Binder variants against Dictyostelium ribosomal protein uL11m

The target is large ribosomal subunit protein uL11m from Dictyostelium discoideum.

Target sequence: MTYISKKQAAKKVIVREKPILVRLKLIIGAGTASMTPPLGPNLGQYGINSIEFFNDFNTETKELFETGLALRVILWINVMKAFYFELQMPKISNLLKEYYKVECEAAKGGNVYIEKERLLKDCFKIAILLCTFNKAEKQWEQIEKKYLRITVLEILGTCRSCKIYVKKAENE

Starting binder sequence: MTKEELKKEFLKKLREAVKELKKDGGQEILFIPDENGDYVFALVLIYKKGKLRYILVLNEDSENSVDEEEYEELIKEVINE

Co-folded model of the target and the binder:
Amino acid sequence: MTYISKKQAAKKVIVREKPILVRLKLIIGAGTASMTPPLGPNLGQYGINSIEFFNDFNTETKELFETGLALRVILWINVMKAFYFELQMPKISNLLKEYYKVECEAAKGGNVYIEKERLLKDCFKIAILLCTFNKAEKQWEQIEKKYLRITVLEILGTCRSCKIYVKKAENE
Amino acid sequence: MTKEELKKEFLKKLREAVKELKKDGGQEILFIPDENGDYVFALVLIYKKGKLRYILVLNEDSENSVDEEEYEELIKEVINE
């Protein structure tokens, strides 16, 4: 479940010609990488071209994800201070907690109940994201409806693990 | 609601969603309820790189069915206007 763009794959070949100095695991919102703390100072200590990293990351993630979606990034830096990065999809449980952050905070660790239509819509949004992330090319044009449906069902299963349930309709 | 009333409401929602997507881009998900309040299918709309794509996903748990080909033709007509 690791994604690498064509640009970063080309850089990987060059970066891997020299020994790797460090592998960094970062969490960065899609399209929001900048010099501000904590990211700027953390990258600055390794001497890489941080502006190049921000531009590459922001450009590549804006095409794939909604702005601000927390992404796991694996940043590889060699001894010559060259770098490439790979993206990892966040856990479904973390996505759900972010989507329902207000409701989870209101529940104070208890069960969260979401209206059926809203929950299904959000599960479809997450499923599209996962299907797009797992396809290397032309992701929007390659999503098959059977895989999308299966993925939605898996996300609904994860909701139960996160204490997120369908709100009961009034039956009486 | 009758099947014709549901179709009319769907087309209204579809036209509105297509208009907004062509204006602002992004994605939208529409649900079609049946007469029992269950959802018969989901329609995923994605606008990217000047192109609008859709995915029609049937709810296999629904006791009601719709003519998938009819709805796909309606969707294609609205999208290609």
């Amino acid at each position: 479940m690791t994604y690498i763009s064509k640009k970063q794959a080309a850089k990987k070949v060059i970066v891997r010609e020299k020994p790797i100095l460090v592998r960094l695991k970062l969490i960065i919102g899609a399209g929001t990488a900048s010099m501000t703390p904590p990211l700027g100072p953390n990258l600055g200590q390794y001497g890489i071209n941080s502006i190049e990293f921000f531009n590459d990351f922001n450009t590549e993630t804006k095409e794939l994800f909604e702005t601000g979606l927390a992404l796991r990034v694996i940043l590889w830096i060699n001894v010559m201070k060259a770098f490439y990065f790979e993206l990892q999809m966040p856990k479904i449980s973390n996505l759900l907690k972010e989507y329902y952050k207000v409701e989870c905070e209101a529940a104070k660790g208890g069960n969260v109940y979401i209206e059926k239509e809203r929950l299904l819509k959000d599960c479809f949004k997450i499923a599209i994201l996962l299907c797009t992330f797992n396809k290397a090319e032309k992701q929007w044009e390659q999503i098959e409806k059977k895989y999308l449906r299966i993925t939605v069902l898996e996300i609904l299963g994860t909701c139960r693990s996160c204490k997120i349930y369908v709100k009961k309709a009034e039956n009486e | 609601m009758t099947k014709e009333e549901l179709k009319k409401e769907f087309l209204k929602k579809l036209r509105e969603a297509v208009k907004e997507l062509k204006k602002d881009g992004g994605q939208e998900i529409l649900f079609i309820p049946d007469e029992n309040g269950d959802y018969v299918f989901a329609l995923v709309l994605i606008y990217k790189k000047g192109k609008l794509r859709y995915i029609l996903v049937l709810n296999e748990d629904s006791e009601n069915s719709v003519d998938e080909e009819e709805y796909e033709e309606l969707i294609k007509e609205v999208i290609n206007e």

All structures and binding outcomes here are computed predictions, not measurements.

Problem: What do Q27A, I32F and R53Q together do to the starting binder?

Solution: Predicted binding is greatly reduced, and the start remains the working design. Binder R53, on strand 3, originally lies against target W140 and E141 and hydrogen-bonds to their backbone, while Q27 and I32 make little or no contact. Losing the arginine is a plausible cause, but the mutations come together and the new complex cannot be modelled reliably.

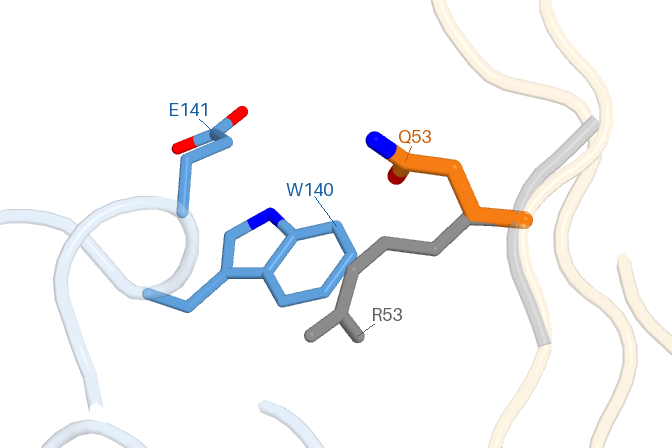
R53Q near target W140 and E141, with the old binder laid onto the new pose, the old side chain gray, the new orange and target residues blue. The close-ups each come from a single predicted structure, whose polar contacts are dashed; the text follows the consensus of the predictions, so the two can differ.

Problem: How does R53Q fare alongside Q27E and L30V?

Solution: This candidate underperforms in silico. Binder L30 has no consistent target contact to lose, so suspicion again falls on position 53, though the binder's placement is too uncertain to interpret.

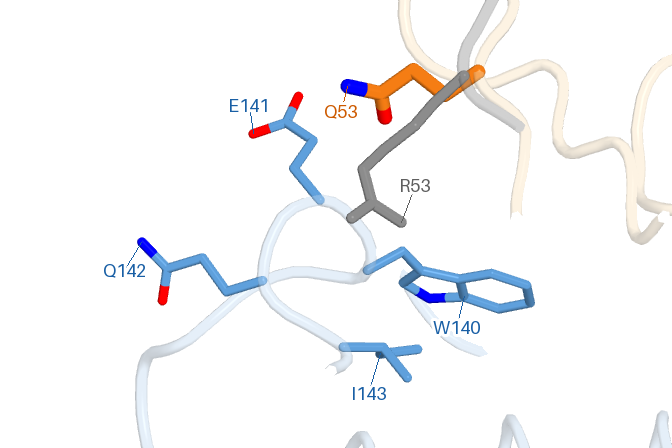
R53Q beside target W140, E141, Q142 and I143.

Problem: What follows from F31I with L58P?

Solution: Predicted binding is improved, and both mutations enter the working design. On binder strand 1, the smaller isoleucine keeps phenylalanine's contacts with target helix residues E117, L120 and K121 but gives up F124. Binder position 58 only grazes the target before and after. These contacts do not explain the gain.

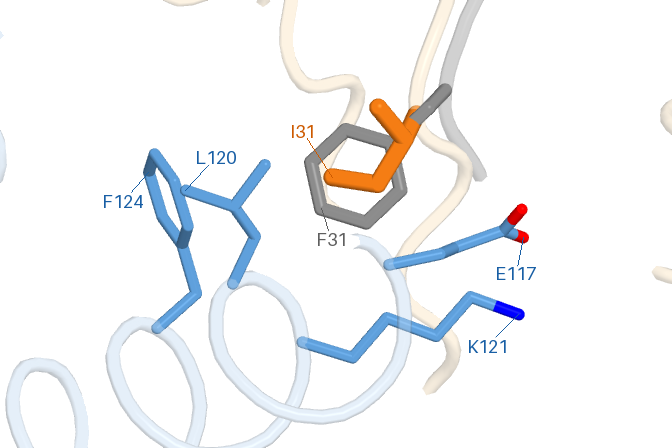
F31I against target E117, L120, K121 and F124.

Problem: What happens when D24E, Q27E and I46E place glutamates on the binder?

Solution: The candidate ranks lower and is dropped. Binder E27 sits near target E66, where like charges may repel. Position 46 still rests against target W140, and position 24 stays out of contact. Binder I55 also loses target I143 and L148, so the cause remains uncertain.

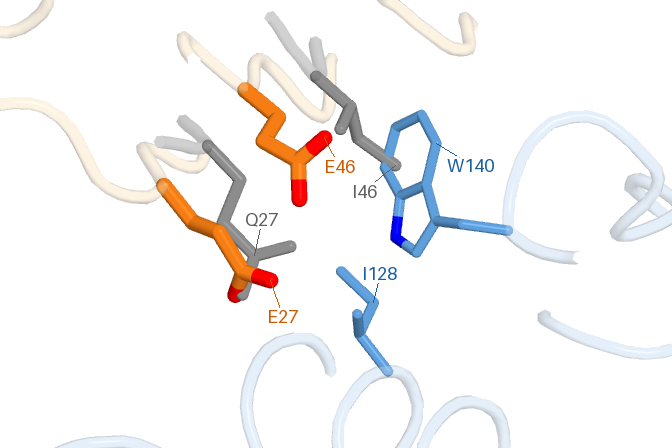
Q27E and I46E with target I128 and W140.

Problem: What does R53S do on its own?

Solution: It is predicted to be deleterious. In the working design, binder R53 covers target W140 and E141 and hydrogen-bonds to the backbone of W140 and I143. Serine keeps none of this, and binder I46 and K48 lose W140 too. The site appears to need a side chain with more reach and surface.

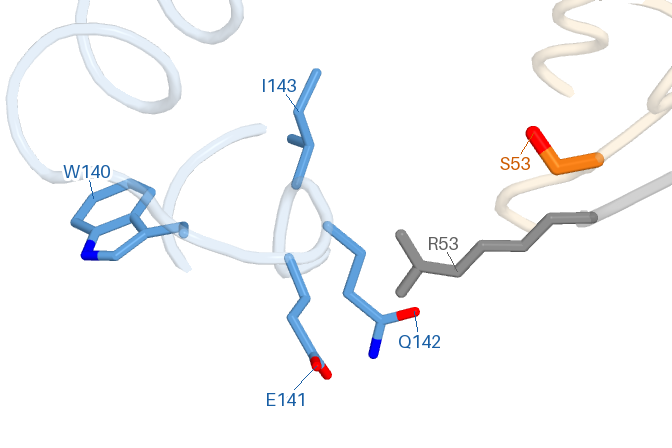
R53S near target W140, E141, Q142 and I143.

Problem: How do R53W, I55M and P58Q perform together?

Solution: They slightly outperform the working design in silico and are carried forward. Binder W53 lacks arginine's hydrogen bonds but still meets target W140 and E141, perhaps compensating with its broad ring. M55 keeps target I143 and K145 while losing L148, and Q58 gains a backbone hydrogen bond to target R149. No single mutation can take the credit.

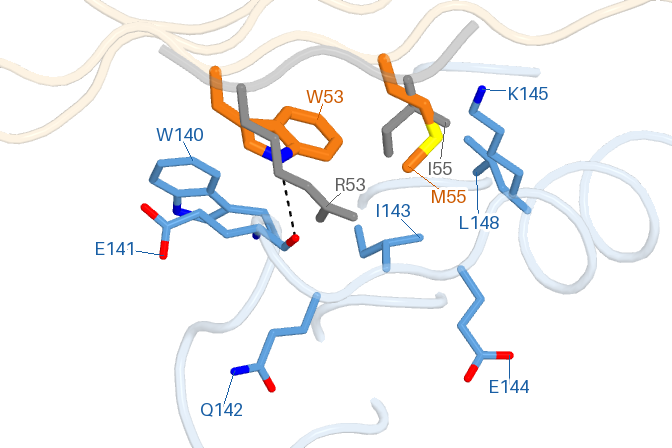
R53W and I55M with target W140 through K145 and L148.

Problem: What is the effect of Y39L in a binder loop?

Solution: Predicted binding is essentially unchanged, so Y39 stays. Tyrosine touches target L120 and F124, whereas leucine reaches only F124. New salt bridges, from binder E28 to target K121 and binder D38 to target K116, may offset that loss.

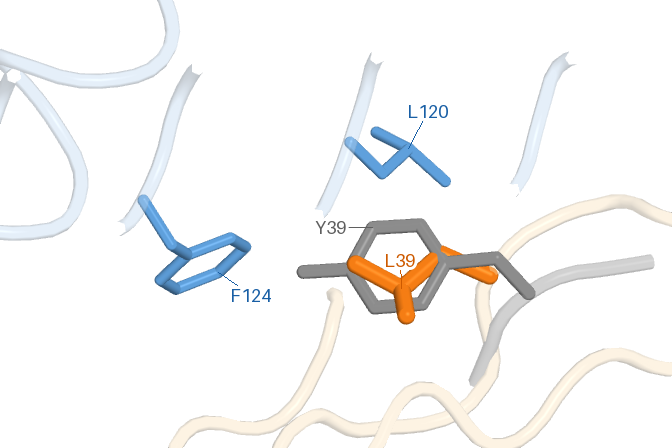
Y39L beside target L120 and F124.

Problem: Where does the reversion M55I rank?

Solution: It ranks about level, and M55 is retained. Isoleucine holds target I143 and K145 and regains L148. Either hydrophobic side chain seems to serve, suggesting that methionine contributes little to the earlier gain.

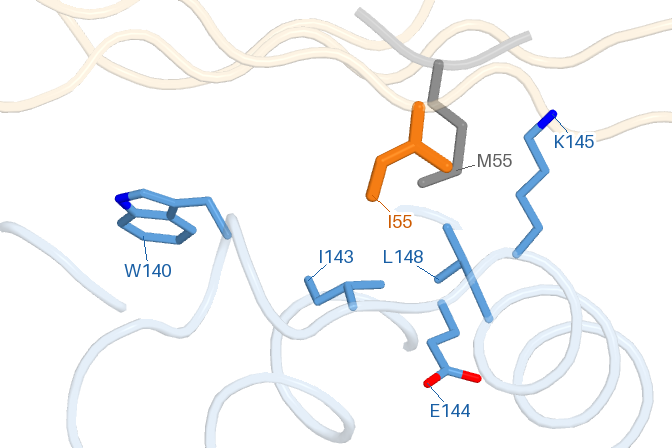
M55I among target W140, I143, E144, K145 and L148.

Problem: What comes of pairing Q27E with W53G?

Solution: Predicted binding is reduced. Glycine has no side chain to replace the ring, so it merely brushes target W140 and loses E141. Binder K48 also leaves W140, and E27 makes no lasting contact. The result resembles that of R53S, although Q27E may share responsibility.

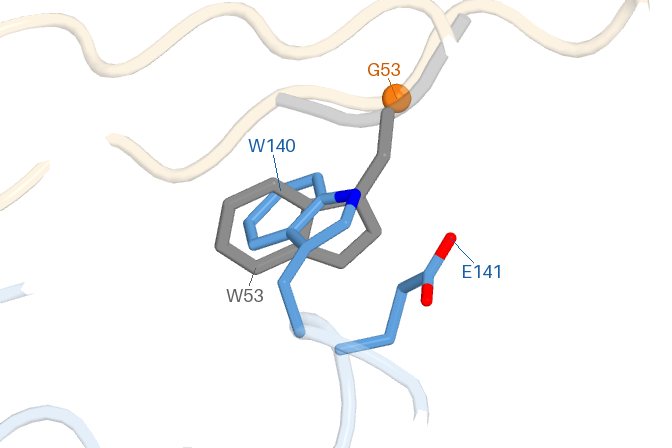
W53G next to target W140 and E141.

Problem: How does E68Y on binder helix 2 compare?

Solution: It is predicted to be neutral and is not adopted. Glutamate only skims target K145, while tyrosine hydrogen-bonds to it. Meanwhile binder Y39 loses target F124 and binder W53 loses target E141, so gains and losses may cancel.

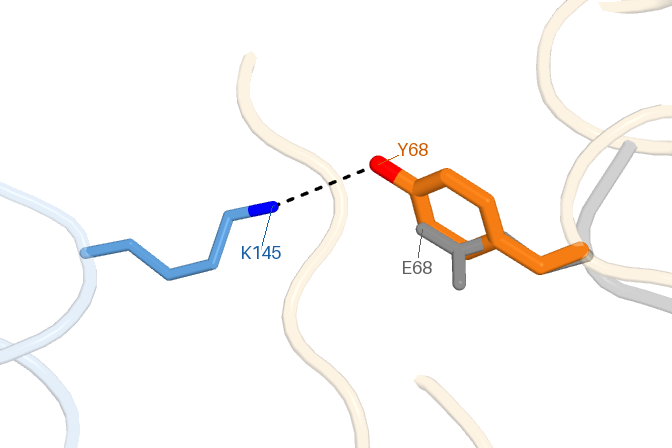
E68Y with target K145.

Problem: What do I46E, Q58P and D67T do in combination?

Solution: The ranking hardly moves, and the working design stands. Binder E46 lies against target W140 as isoleucine does and adds a hydrogen bond to it. P58 gives up the backbone hydrogen bond to target R149, and position 67 stays clear of the interface. Glutamate thus seems tolerable at 46, at least in this combination.

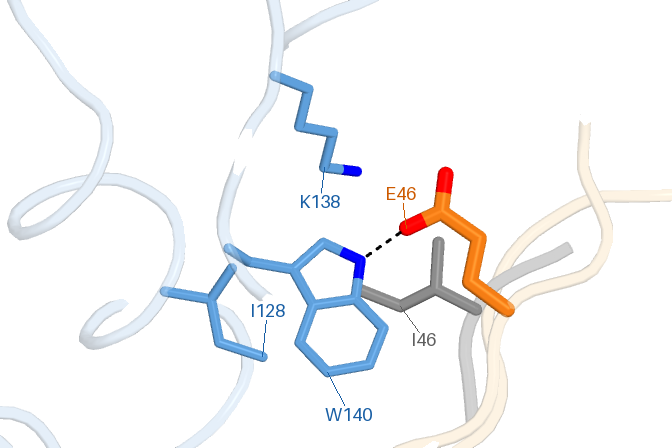
I46E near target I128, K138 and W140.

Problem: How does a candidate carrying Y39W and W53N fare?

Solution: It underperforms in silico. Binder W39 keeps tyrosine's contacts with target L120 and F124. N53 still touches target W140 but loses E141, and binder K48 slips off W140. The smaller residue at 53 is the likelier cause, though it is not tested alone.

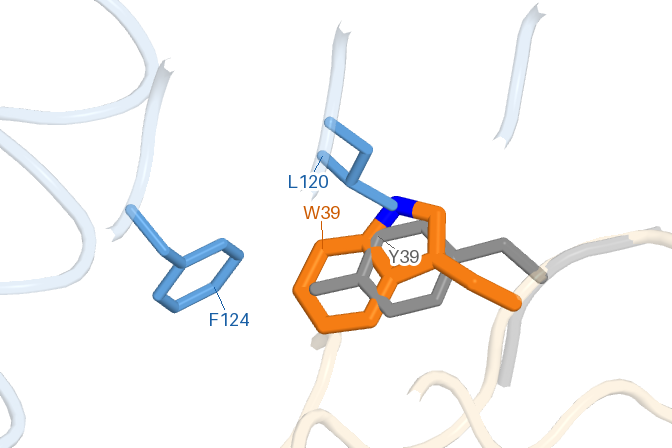
Y39W against target L120 and F124.

Problem: What about Y39I by itself?

Solution: This mutation is predicted to be neutral, and tyrosine remains. Isoleucine keeps target L120 and trades F124 for K116, while binder V44 picks up F124. As with leucine, the result suggests that position 39 does not require an aromatic ring.

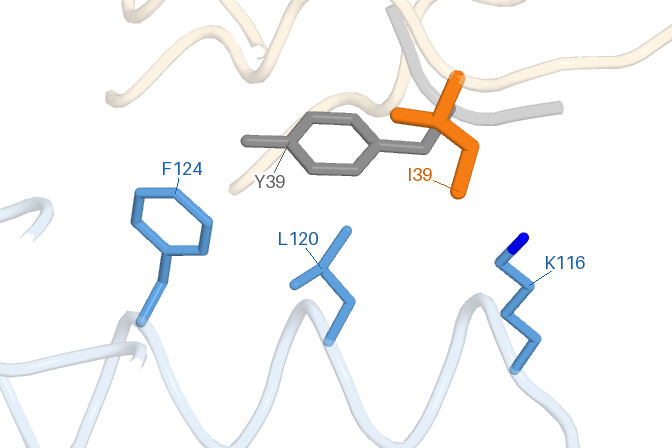
Y39I with target K116, L120 and F124.

Problem: What results from Q27I, I31P and M55I?

Solution: The candidate ranks far lower. Binder P31 still touches target E117, L120 and K121, and I27 meets target I128 and W140, but binder Y39 loses target L120 and F124. I55 exchanges target K145 for L148, and that mutation is neutral alone. Proline lacks the backbone amide hydrogen used in strand pairing and may distort strand 1, although Q27I cannot be ruled out.

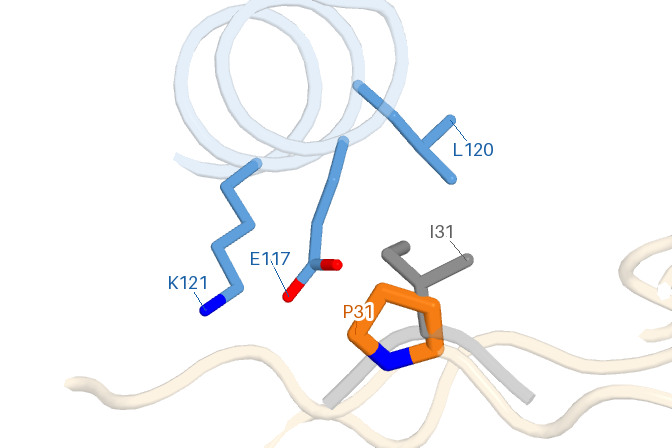
I31P beside target E117, L120 and K121.

Problem: What does N59I do in the loop after binder strand 3?

Solution: It is predicted to be beneficial and joins the working design. Asparagine has no stable contact, whereas isoleucine settles against target L120 and F124 and makes a backbone hydrogen bond to R149. Covering this hydrophobic patch probably outweighs the lost salt bridge between binder E60 and target R149. Binder Y39 shifts from target F124 toward K116 and E117.

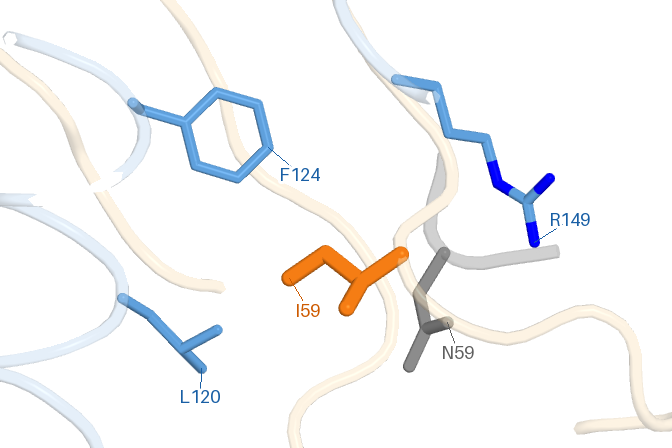
N59I with target L120, F124 and R149.

The best design overall carries F31I, R53W, I55M, L58Q and N59I. It ranks far higher than the start, and its interface is predicted with moderate confidence.

Final binder sequence: MTKEELKKEFLKKLREAVKELKKDGGQEILIIPDENGDYVFALVLIYKKGKLWYMLVQIEDSENSVDEEEYEELIKEVINE

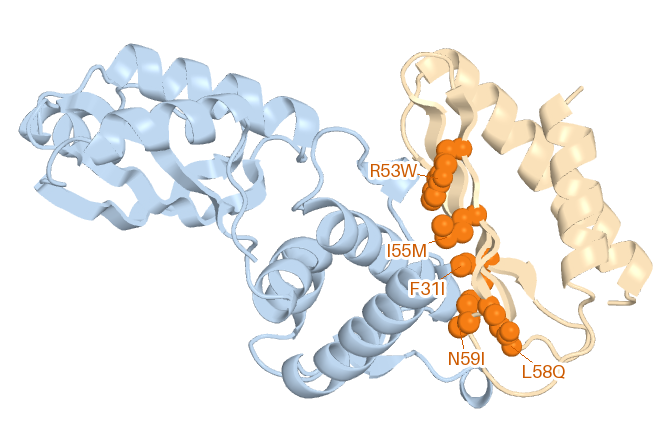
The final complex, with the target pale blue, the binder pale orange and side chains that differ from the start as orange spheres.

The predictions favor hydrophobic cover over the target helix bearing L120, F124 and I128, supplied by binder I29, I31, A42, V44, V57 and I59. Isoleucine at 59 has the clearest support as a single mutation, while position 39 accepts tyrosine, leucine or isoleucine. Around target W140 and I143, they favor a large side chain at binder 53, tryptophan or arginine, alongside I46, K48 and either methionine or isoleucine at 55. Backbone hydrogen bonds from binder L56, Q58 and I59 to target K145 or R149 complete the modelled interface, together with salt bridges from binder K51, D61 and E68 to target E141, R149 and K145, respectively.

The predictions disfavor serine at binder 53 and, less certainly, glycine, asparagine or glutamine there. Proline at 31 and glutamate at 27 also look worth avoiding, although each appears only alongside other mutations.